Researcher: The target is a bacterial acyl carrier protein, with this sequence: MADTLSRITKIVVDRLGVDEAEVKPEASFKDDLGADSLDVVELVMELEDEFDLEISDEEAEKIATVADVVEYIEGRQ

The starting nanobody, numbered sequentially along its chain, is: EVQVVESGGGLVQPGGSLRLSCAASGFTSGLRERSMAWYRQAPGNQHERVAIIFADGSTIYPDSVKGRFTISRDNAKNTGYLQMNSLKSEDTAVYYCARLIRSRGSTIGTIYWGQGTQVTVSS

Folding the sequences together gives this model.
């Protein structure tokens, strides 16, 4: 199975149109990867579908970096 | 191309009800709907998700609308719904439907948004 970071990276690359090399754990979606607030909404919907899990608005507000998403998902697998 | 159109908004008194519709057209064979969500935005605020229905039919609501709003869909009509009961002035916003749809052979979906429909709760 592809690891969690690999699956997240693919989603981020496809949604944000960034290079895979830019998708580092410390990268900020808004500051480093160019996401606006609507991009984040769409990322959340795609992540919920990919990983069959719920991400509440409250939890989504805490997600700023790629690492934040990895931690959230791995904590709920 | 898939197109999404919301309808059913309007002016209603507090305590009233509205049913919003989210119709999709341009649905070809090989497209599979995964999830559908309703978001709302009041002027100066961020988008708030008020309901989502997942591919398996399970639904989730935030506490602000739980027990008052119900999301559903009719796959035969490619139309989703948001039943809104016991409406409050705080529910005043533009309501948007977002539909996550995947095509055969694609590992990532496409999210289609409608234009929004205004809901105003005012005495």
């Amino acid at each position: 199975m592809a690891d969690t970071l690999s699956r997240i990276t693919k989603i981020v690359v496809d949604r944000l149109g960034v290079d895979e090399a830019e998708v580092k754990p410390e990268a900020s979606f808004k500051d480093d990867l160019g996401a606006d607030s609507l991009d984040v909404v769409e990322l959340v919907m795609e992540l919920e579908d990919e990983f069959d899990l719920e991400i509440s608005d409250e939890e989504a507000e805490k997600i700023a970096t790629v690492a934040d998403v990895v931690e959230y998902i791995e904590g709920r697998q | 191309e898939v197109q999404v159109v919301e309808s059913g908004g309007g002016l209603v008194q507090p305590g009233g009800s509205l049913r919003l519709s989210c119709a999709a057209s341009g649905f070809t064979s090989g497209l599979r709907e995964r999830s559908m969500a309703w978001y709302r935005q009041a002027p100066g605020n961020q988008h708030e998700r008020v309901a989502i229905i997942f591919a398996d039919g399970s639904t989730i609501y935030p506490d602000s609308v739980k027990g008052r709003f119900t999301i559903s869909r009719d796959n035969a009509k490619n139309t989703g719904y948001l039943q809104m009961n016991s409406l409050k002035s705080e529910d005043t916003a533009v309501y948007y439907c977002a539909r996550l749809i995947r095509s055969r052979g694609s590992t990532i979906g496409t999210i289609y948004w409608g234009q929004g429909t205004q809901v105003t709760v005012s005495s």

Modeller: All the structures and binding outcomes here are computer predictions, not measurements.

Researcher: Is the effect of the binder replacement R102Y on affinity positive, negative, or null?

Modeller: Negative, by prediction. Arg102, in the binder's CDR3 loop, forms salt bridges with the target's Glu46 and Asp49. Tyrosine has no positive charge to offer these carboxylates, which probably explains the loss, though the variant has no reliable pose to inspect. The starting design remains the parent, the best design so far.

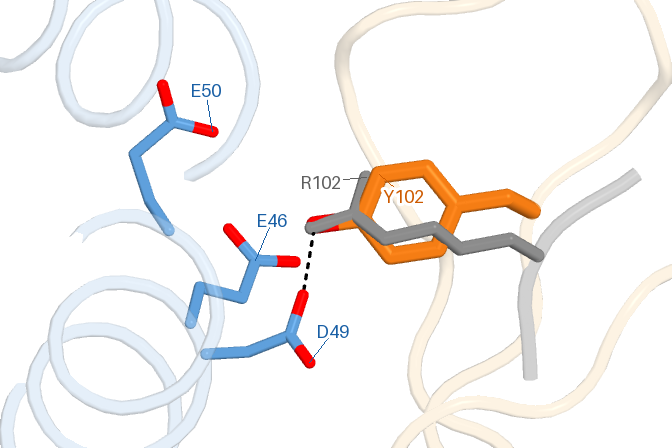
R102Y beside target Glu46, Asp49 and Glu50, with the old side chain in gray, the new one in orange and target residues in blue. In every panel, a dashed line is a polar contact in that particular model; the description keeps to bonds found in a majority of the models.

Researcher: Is L100K harmful or helpful to the complex?

Modeller: It is predicted to be very harmful. Leu100 in CDR3 rests against the target's Asp49, and with lysine there the binder cannot be placed with confidence. A positive charge near aspartate sounds attractive, but this spot may need leucine's branched, nonpolar shape, and partly burying a charge is costly.

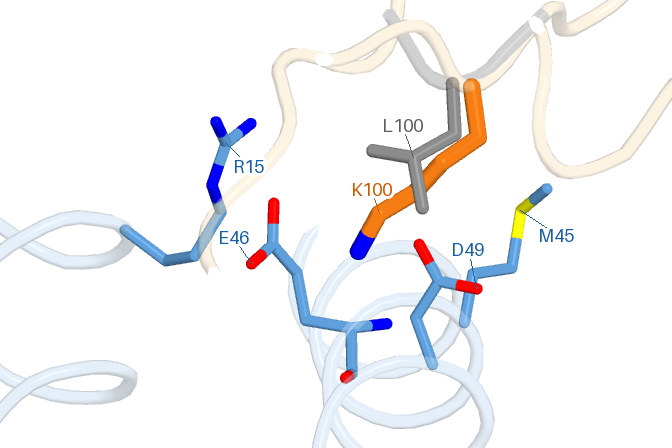
L100K with target Arg15, Met45, Glu46 and Asp49.

Researcher: Would you expect A37S to destabilise the complex?

Modeller: Yes, I expect it to be greatly destabilised. Ala37 in CDR1 touches the target's Met45, while the serine variant has no dependable binding mode. Serine adds only a hydroxyl, but that group may give up water without finding a good partner beside the nonpolar methionine.

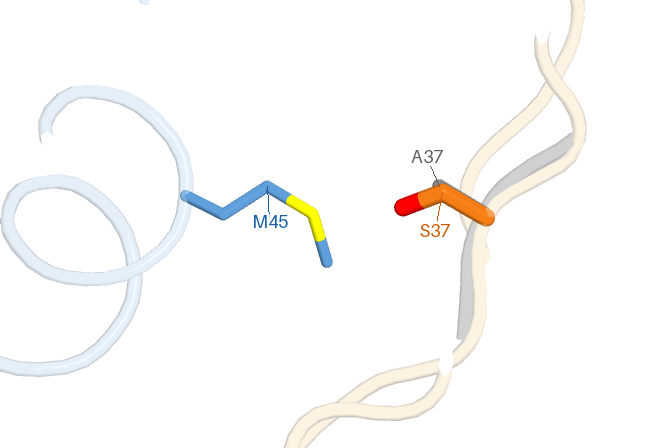
A37S laid onto the parent's pose, with target Met45.

Researcher: Is it true that R34K would leave binding unaffected?

Modeller: No, predicted binding drops. Arg34 in CDR1 lies against the target's Asp49 and forms a salt bridge with it. Lysine keeps the charge, yet the variant's placement is uncertain. That suggests arginine's reach, or its flat guanidinium group with several hydrogen-bond donors, matters too.

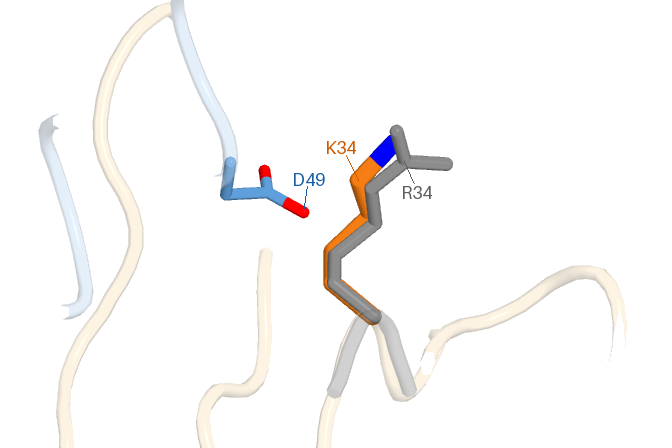
R34K with target Asp49.

Researcher: With I60E, would the binder hold the target more firmly?

Modeller: No, much less firmly in the prediction. Ile60 in CDR2 sits against Glu54, in a target loop. No trustworthy pose emerges for the variant, but a glutamate here would put two negative charges close together, so repulsion is a plausible cause.

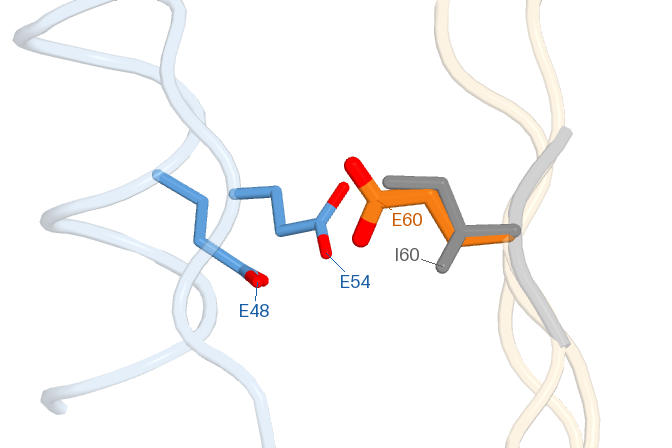
I60E laid onto the parent's pose, with target Glu48 and Glu54.

Researcher: Does R34N have a positive, negative or null effect on affinity?

Modeller: The computed effect is strongly negative. Asparagine is short and neutral, so it cannot reproduce the salt bridge from the binder's Arg34 to the target's Asp49, and the docking becomes uncertain. Losing both charge and reach may be why it fares worse than lysine on this parent.

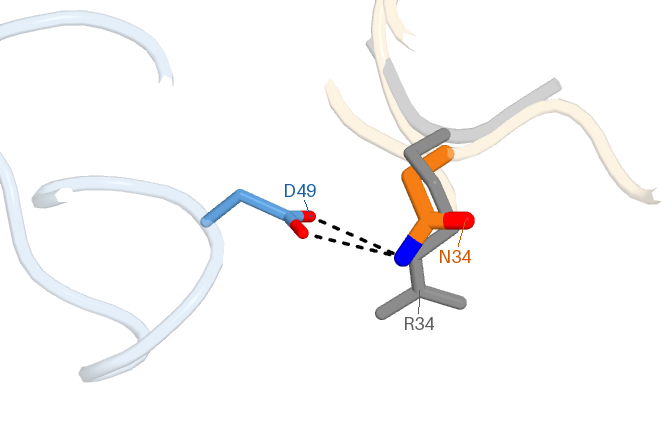
R34N with target Asp49.

Researcher: Does R34Y help or harm the complex?

Modeller: It is predicted to harm it badly. Tyrosine offers bulk and a hydroxyl, but no charge to pair with the target's Asp49, and no convincing arrangement results. Size alone seems a poor substitute for arginine.

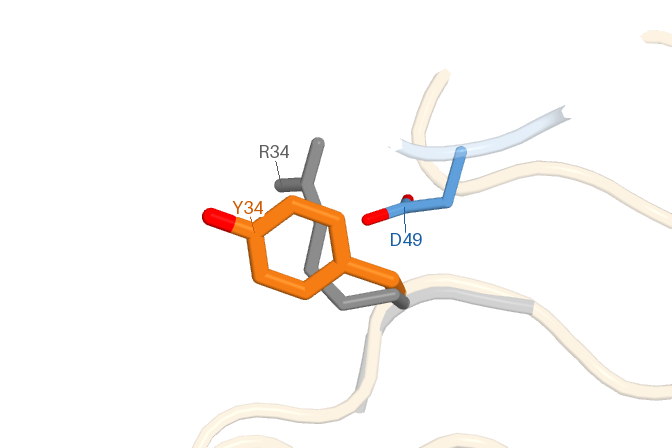
R34Y laid onto the parent's pose, with target Asp49.

Researcher: Is T107W likely to destabilise the complex?

Modeller: Yes, severely, as modelled. Thr107 in CDR3 makes a hydrogen bond to the target's Lys10. Tryptophan removes the hydroxyl and adds a large ring system that may not fit, although without a reliable pose a clash is only a guess. The parent is still the starting design.

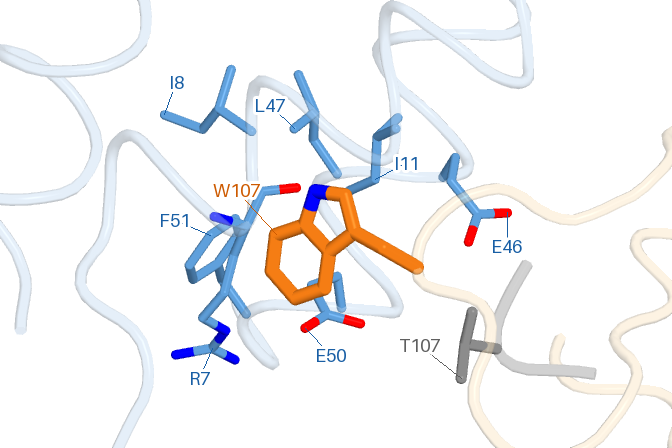
T107W laid onto the parent's pose, with nearby target residues including Ile11, Glu46, Leu47 and Phe51.

Researcher: Would I60N leave binding unchanged?

Modeller: No, predicted binding rises. Asn60 keeps isoleucine's contact with the target's Glu54 and adds a hydrogen bond to it. Elsewhere, the binder's Leu100 gains contact with the target's Met45. A neutral amide can donate a hydrogen bond to a carboxylate, which may explain why asparagine suits this spot better than nonpolar isoleucine or negative glutamate. This variant becomes the parent.

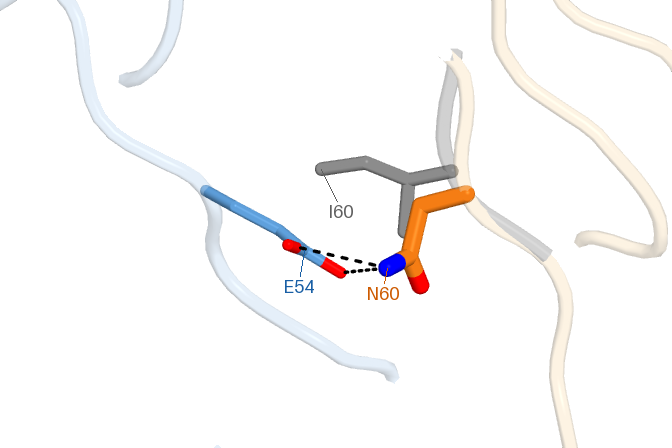
I60N with target Glu54.

Researcher: Would adding G109R give the binder a firmer hold?

Modeller: Yes, it is predicted to hold more firmly. In the parent, Gly109 in CDR3 makes a backbone hydrogen bond to the target's Arg15. Arg109 instead lies along the target's Glu46, Asp49 and Glu50, forming salt bridges with the last two. The binder's Leu100 also picks up Glu46, while its Ile108 loses the target's Ile11 and Asp14. Matching the acidic patch appears to outweigh those losses. The parent now carries I60N and G109R.

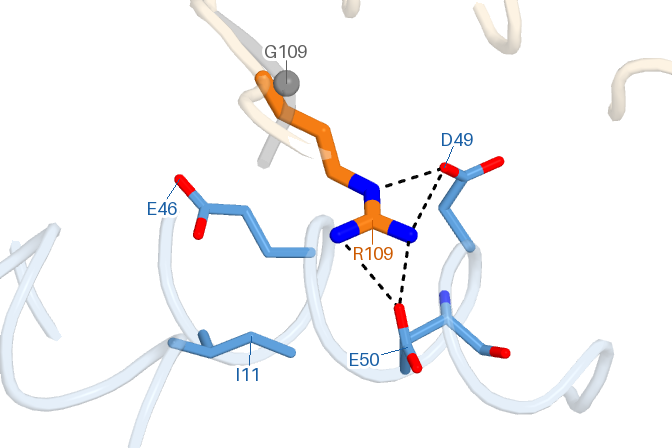
G109R with target Ile11, Glu46, Asp49 and Glu50.

Researcher: Is I111N positive, negative or null for affinity?

Modeller: Strongly negative, by prediction. Ile111 in CDR3 nestles against the target's Glu42 and Met45, and the asparagine variant finds no well-defined position. A polar amide probably cannot replace hydrocarbon against methionine, echoing A37S.

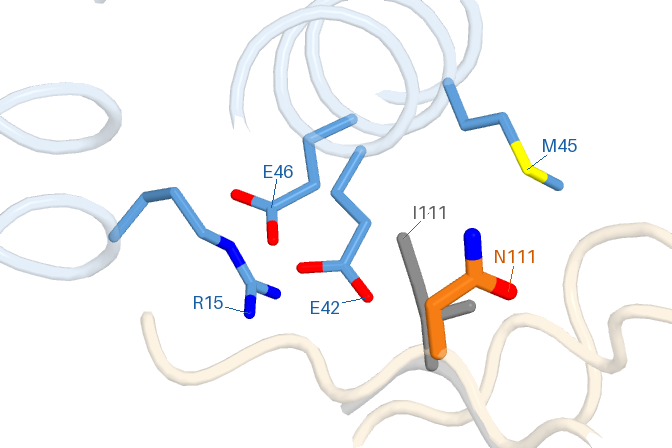
I111N laid onto the parent's pose, with target Arg15, Glu42, Met45 and Glu46.

Researcher: On this parent, is R34N helpful or harmful?

Modeller: Harmful, as computed. The binder's Arg34 still pairs with the target's Asp49 in the parent. Asn34 makes no consistent contact with the target, and the binder adopts a different pose. Arg34 may therefore help set the orientation, even with Arg109 also reaching Asp49.

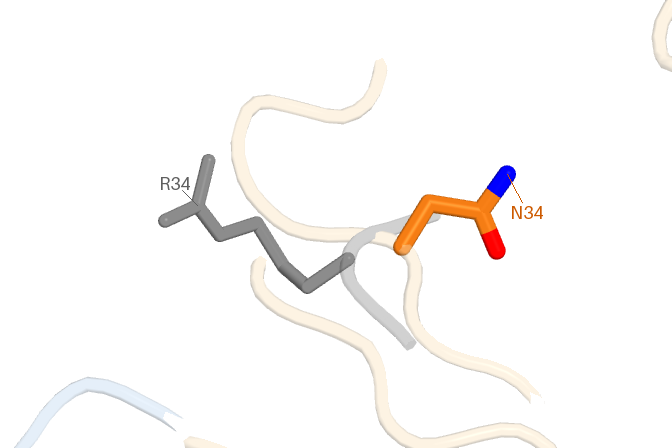
R34N with the parent laid onto the variant's pose, and no target residue near enough to draw.

Researcher: Would you expect R34K to destabilise this parent's complex?

Modeller: Yes, a large loss of stability is predicted. With lysine replacing the arginine that meets the target's Asp49, the binding mode is again unresolved. On both parents, keeping the charge alone seems insufficient.

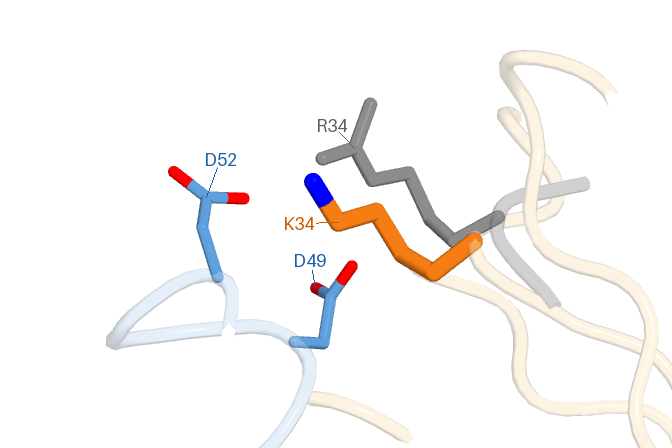
R34K laid onto the parent's pose, with target Asp49 and Asp52.

Researcher: Is binding indifferent to F54R?

Modeller: No, predicted binding falls sharply. Phe54 in CDR2 leans on the target's Glu48 and Glu54, whereas the arginine variant cannot be reliably positioned. Glutamates have nonpolar stems as well as charged tips, and the ring may supply a fit that flexible arginine cannot.

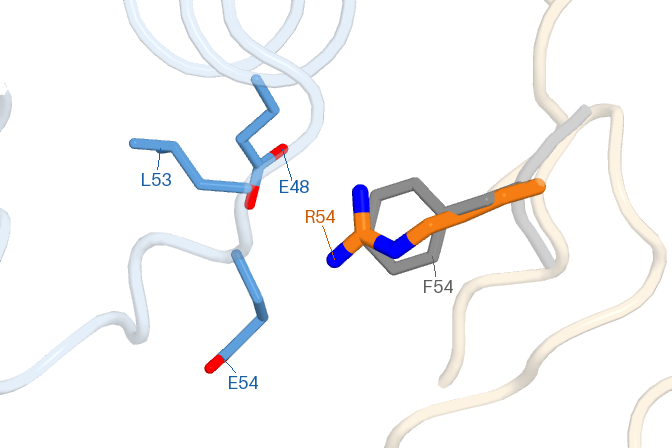
F54R laid onto the parent's pose, with target Glu48, Leu53 and Glu54.

Researcher: With S35M, would the binder grip more tightly?

Modeller: No, its modelled grip is far weaker. Ser35 in CDR1 only grazes the target's Met45, and the methionine variant yields no credible pose. So faint a contact doesn't explain the loss; perhaps there is no room for a longer side chain.

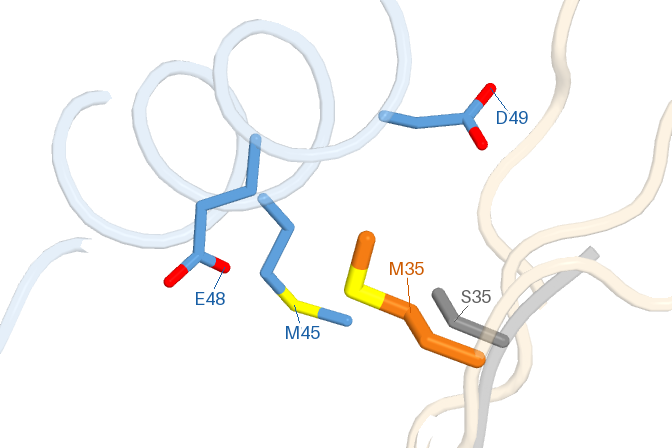
S35M with target Met45, Glu48 and Asp49.

Researcher: On this parent, is the effect of R34Y positive, negative, or null?

Modeller: The predicted effect is strongly negative. Tyrosine forfeits the salt bridge to the target's Asp49, and the complex has no clear geometry. As with the other replacements here, arginine's combination of charge and shape seems to be what is missing.

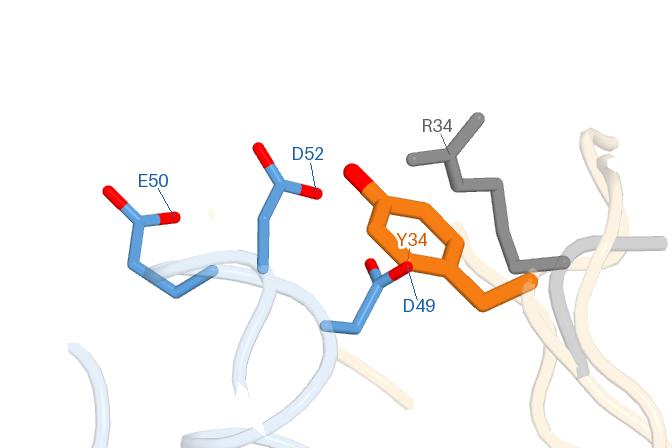
R34Y laid onto the parent's pose, with target Asp49, Glu50 and Asp52.

Researcher: Which design comes out best overall?

Modeller: The one carrying I60N and G109R. Its predicted binding is far better than the starting design's, with moderate confidence in the interface. Its sequence is: EVQVVESGGGLVQPGGSLRLSCAASGFTSGLRERSMAWYRQAPGNQHERVAIIFADGSTNYPDSVKGRFTISRDNAKNTGYLQMNSLKSEDTAVYYCARLIRSRGSTIRTIYWGQGTQVTVSS

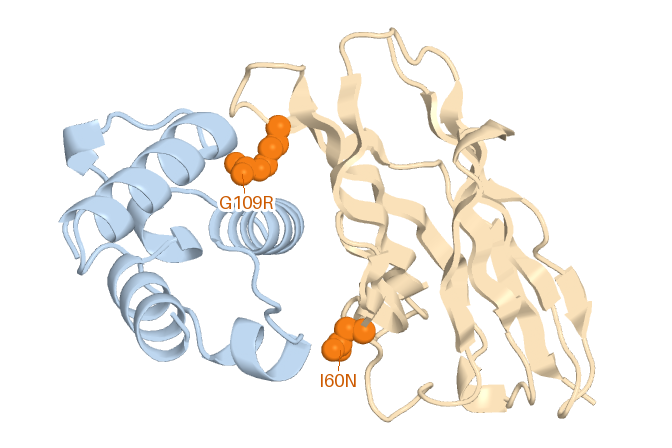
The whole final complex, with the target in pale blue, the binder in pale orange and the I60N and G109R side chains as orange spheres.

Researcher: What does this target want from a binder?

Modeller: The predictions favor arginines facing the acidic helical surface around its Asp49. The binder's Arg34, Arg102 and Arg109 all form salt bridges with that residue, and Arg109 also pairs with Glu50. Framework Arg49 pairs with the target's Glu48, though no variant tests it.

They also favor nonpolar cover around the target's Met45, supplied by the binder's Leu100 and Ile111. The binder's Tyr39, Ala98 and Trp113, all untested, complete a patch that extends to the target's Leu38 and Val41. Beside the target's Glu54, the preferred binder residues are aromatic Phe54 and neutral, polar Asn60, although the final model shows Asn60 touching it without the hydrogen bond.

The predictions argue against replacing the binder's Arg34, even with lysine, or removing the charge at its position 102. They also disfavor an acid at binder position 60, polar groups at 37 or 111, and bulk at 35 or 107. Nearby acids do not always call for positive charge: it is favored at 109, where glycine offers no side chain, but disfavored at 100 and 54, where leucine and phenylalanine already fit against the target.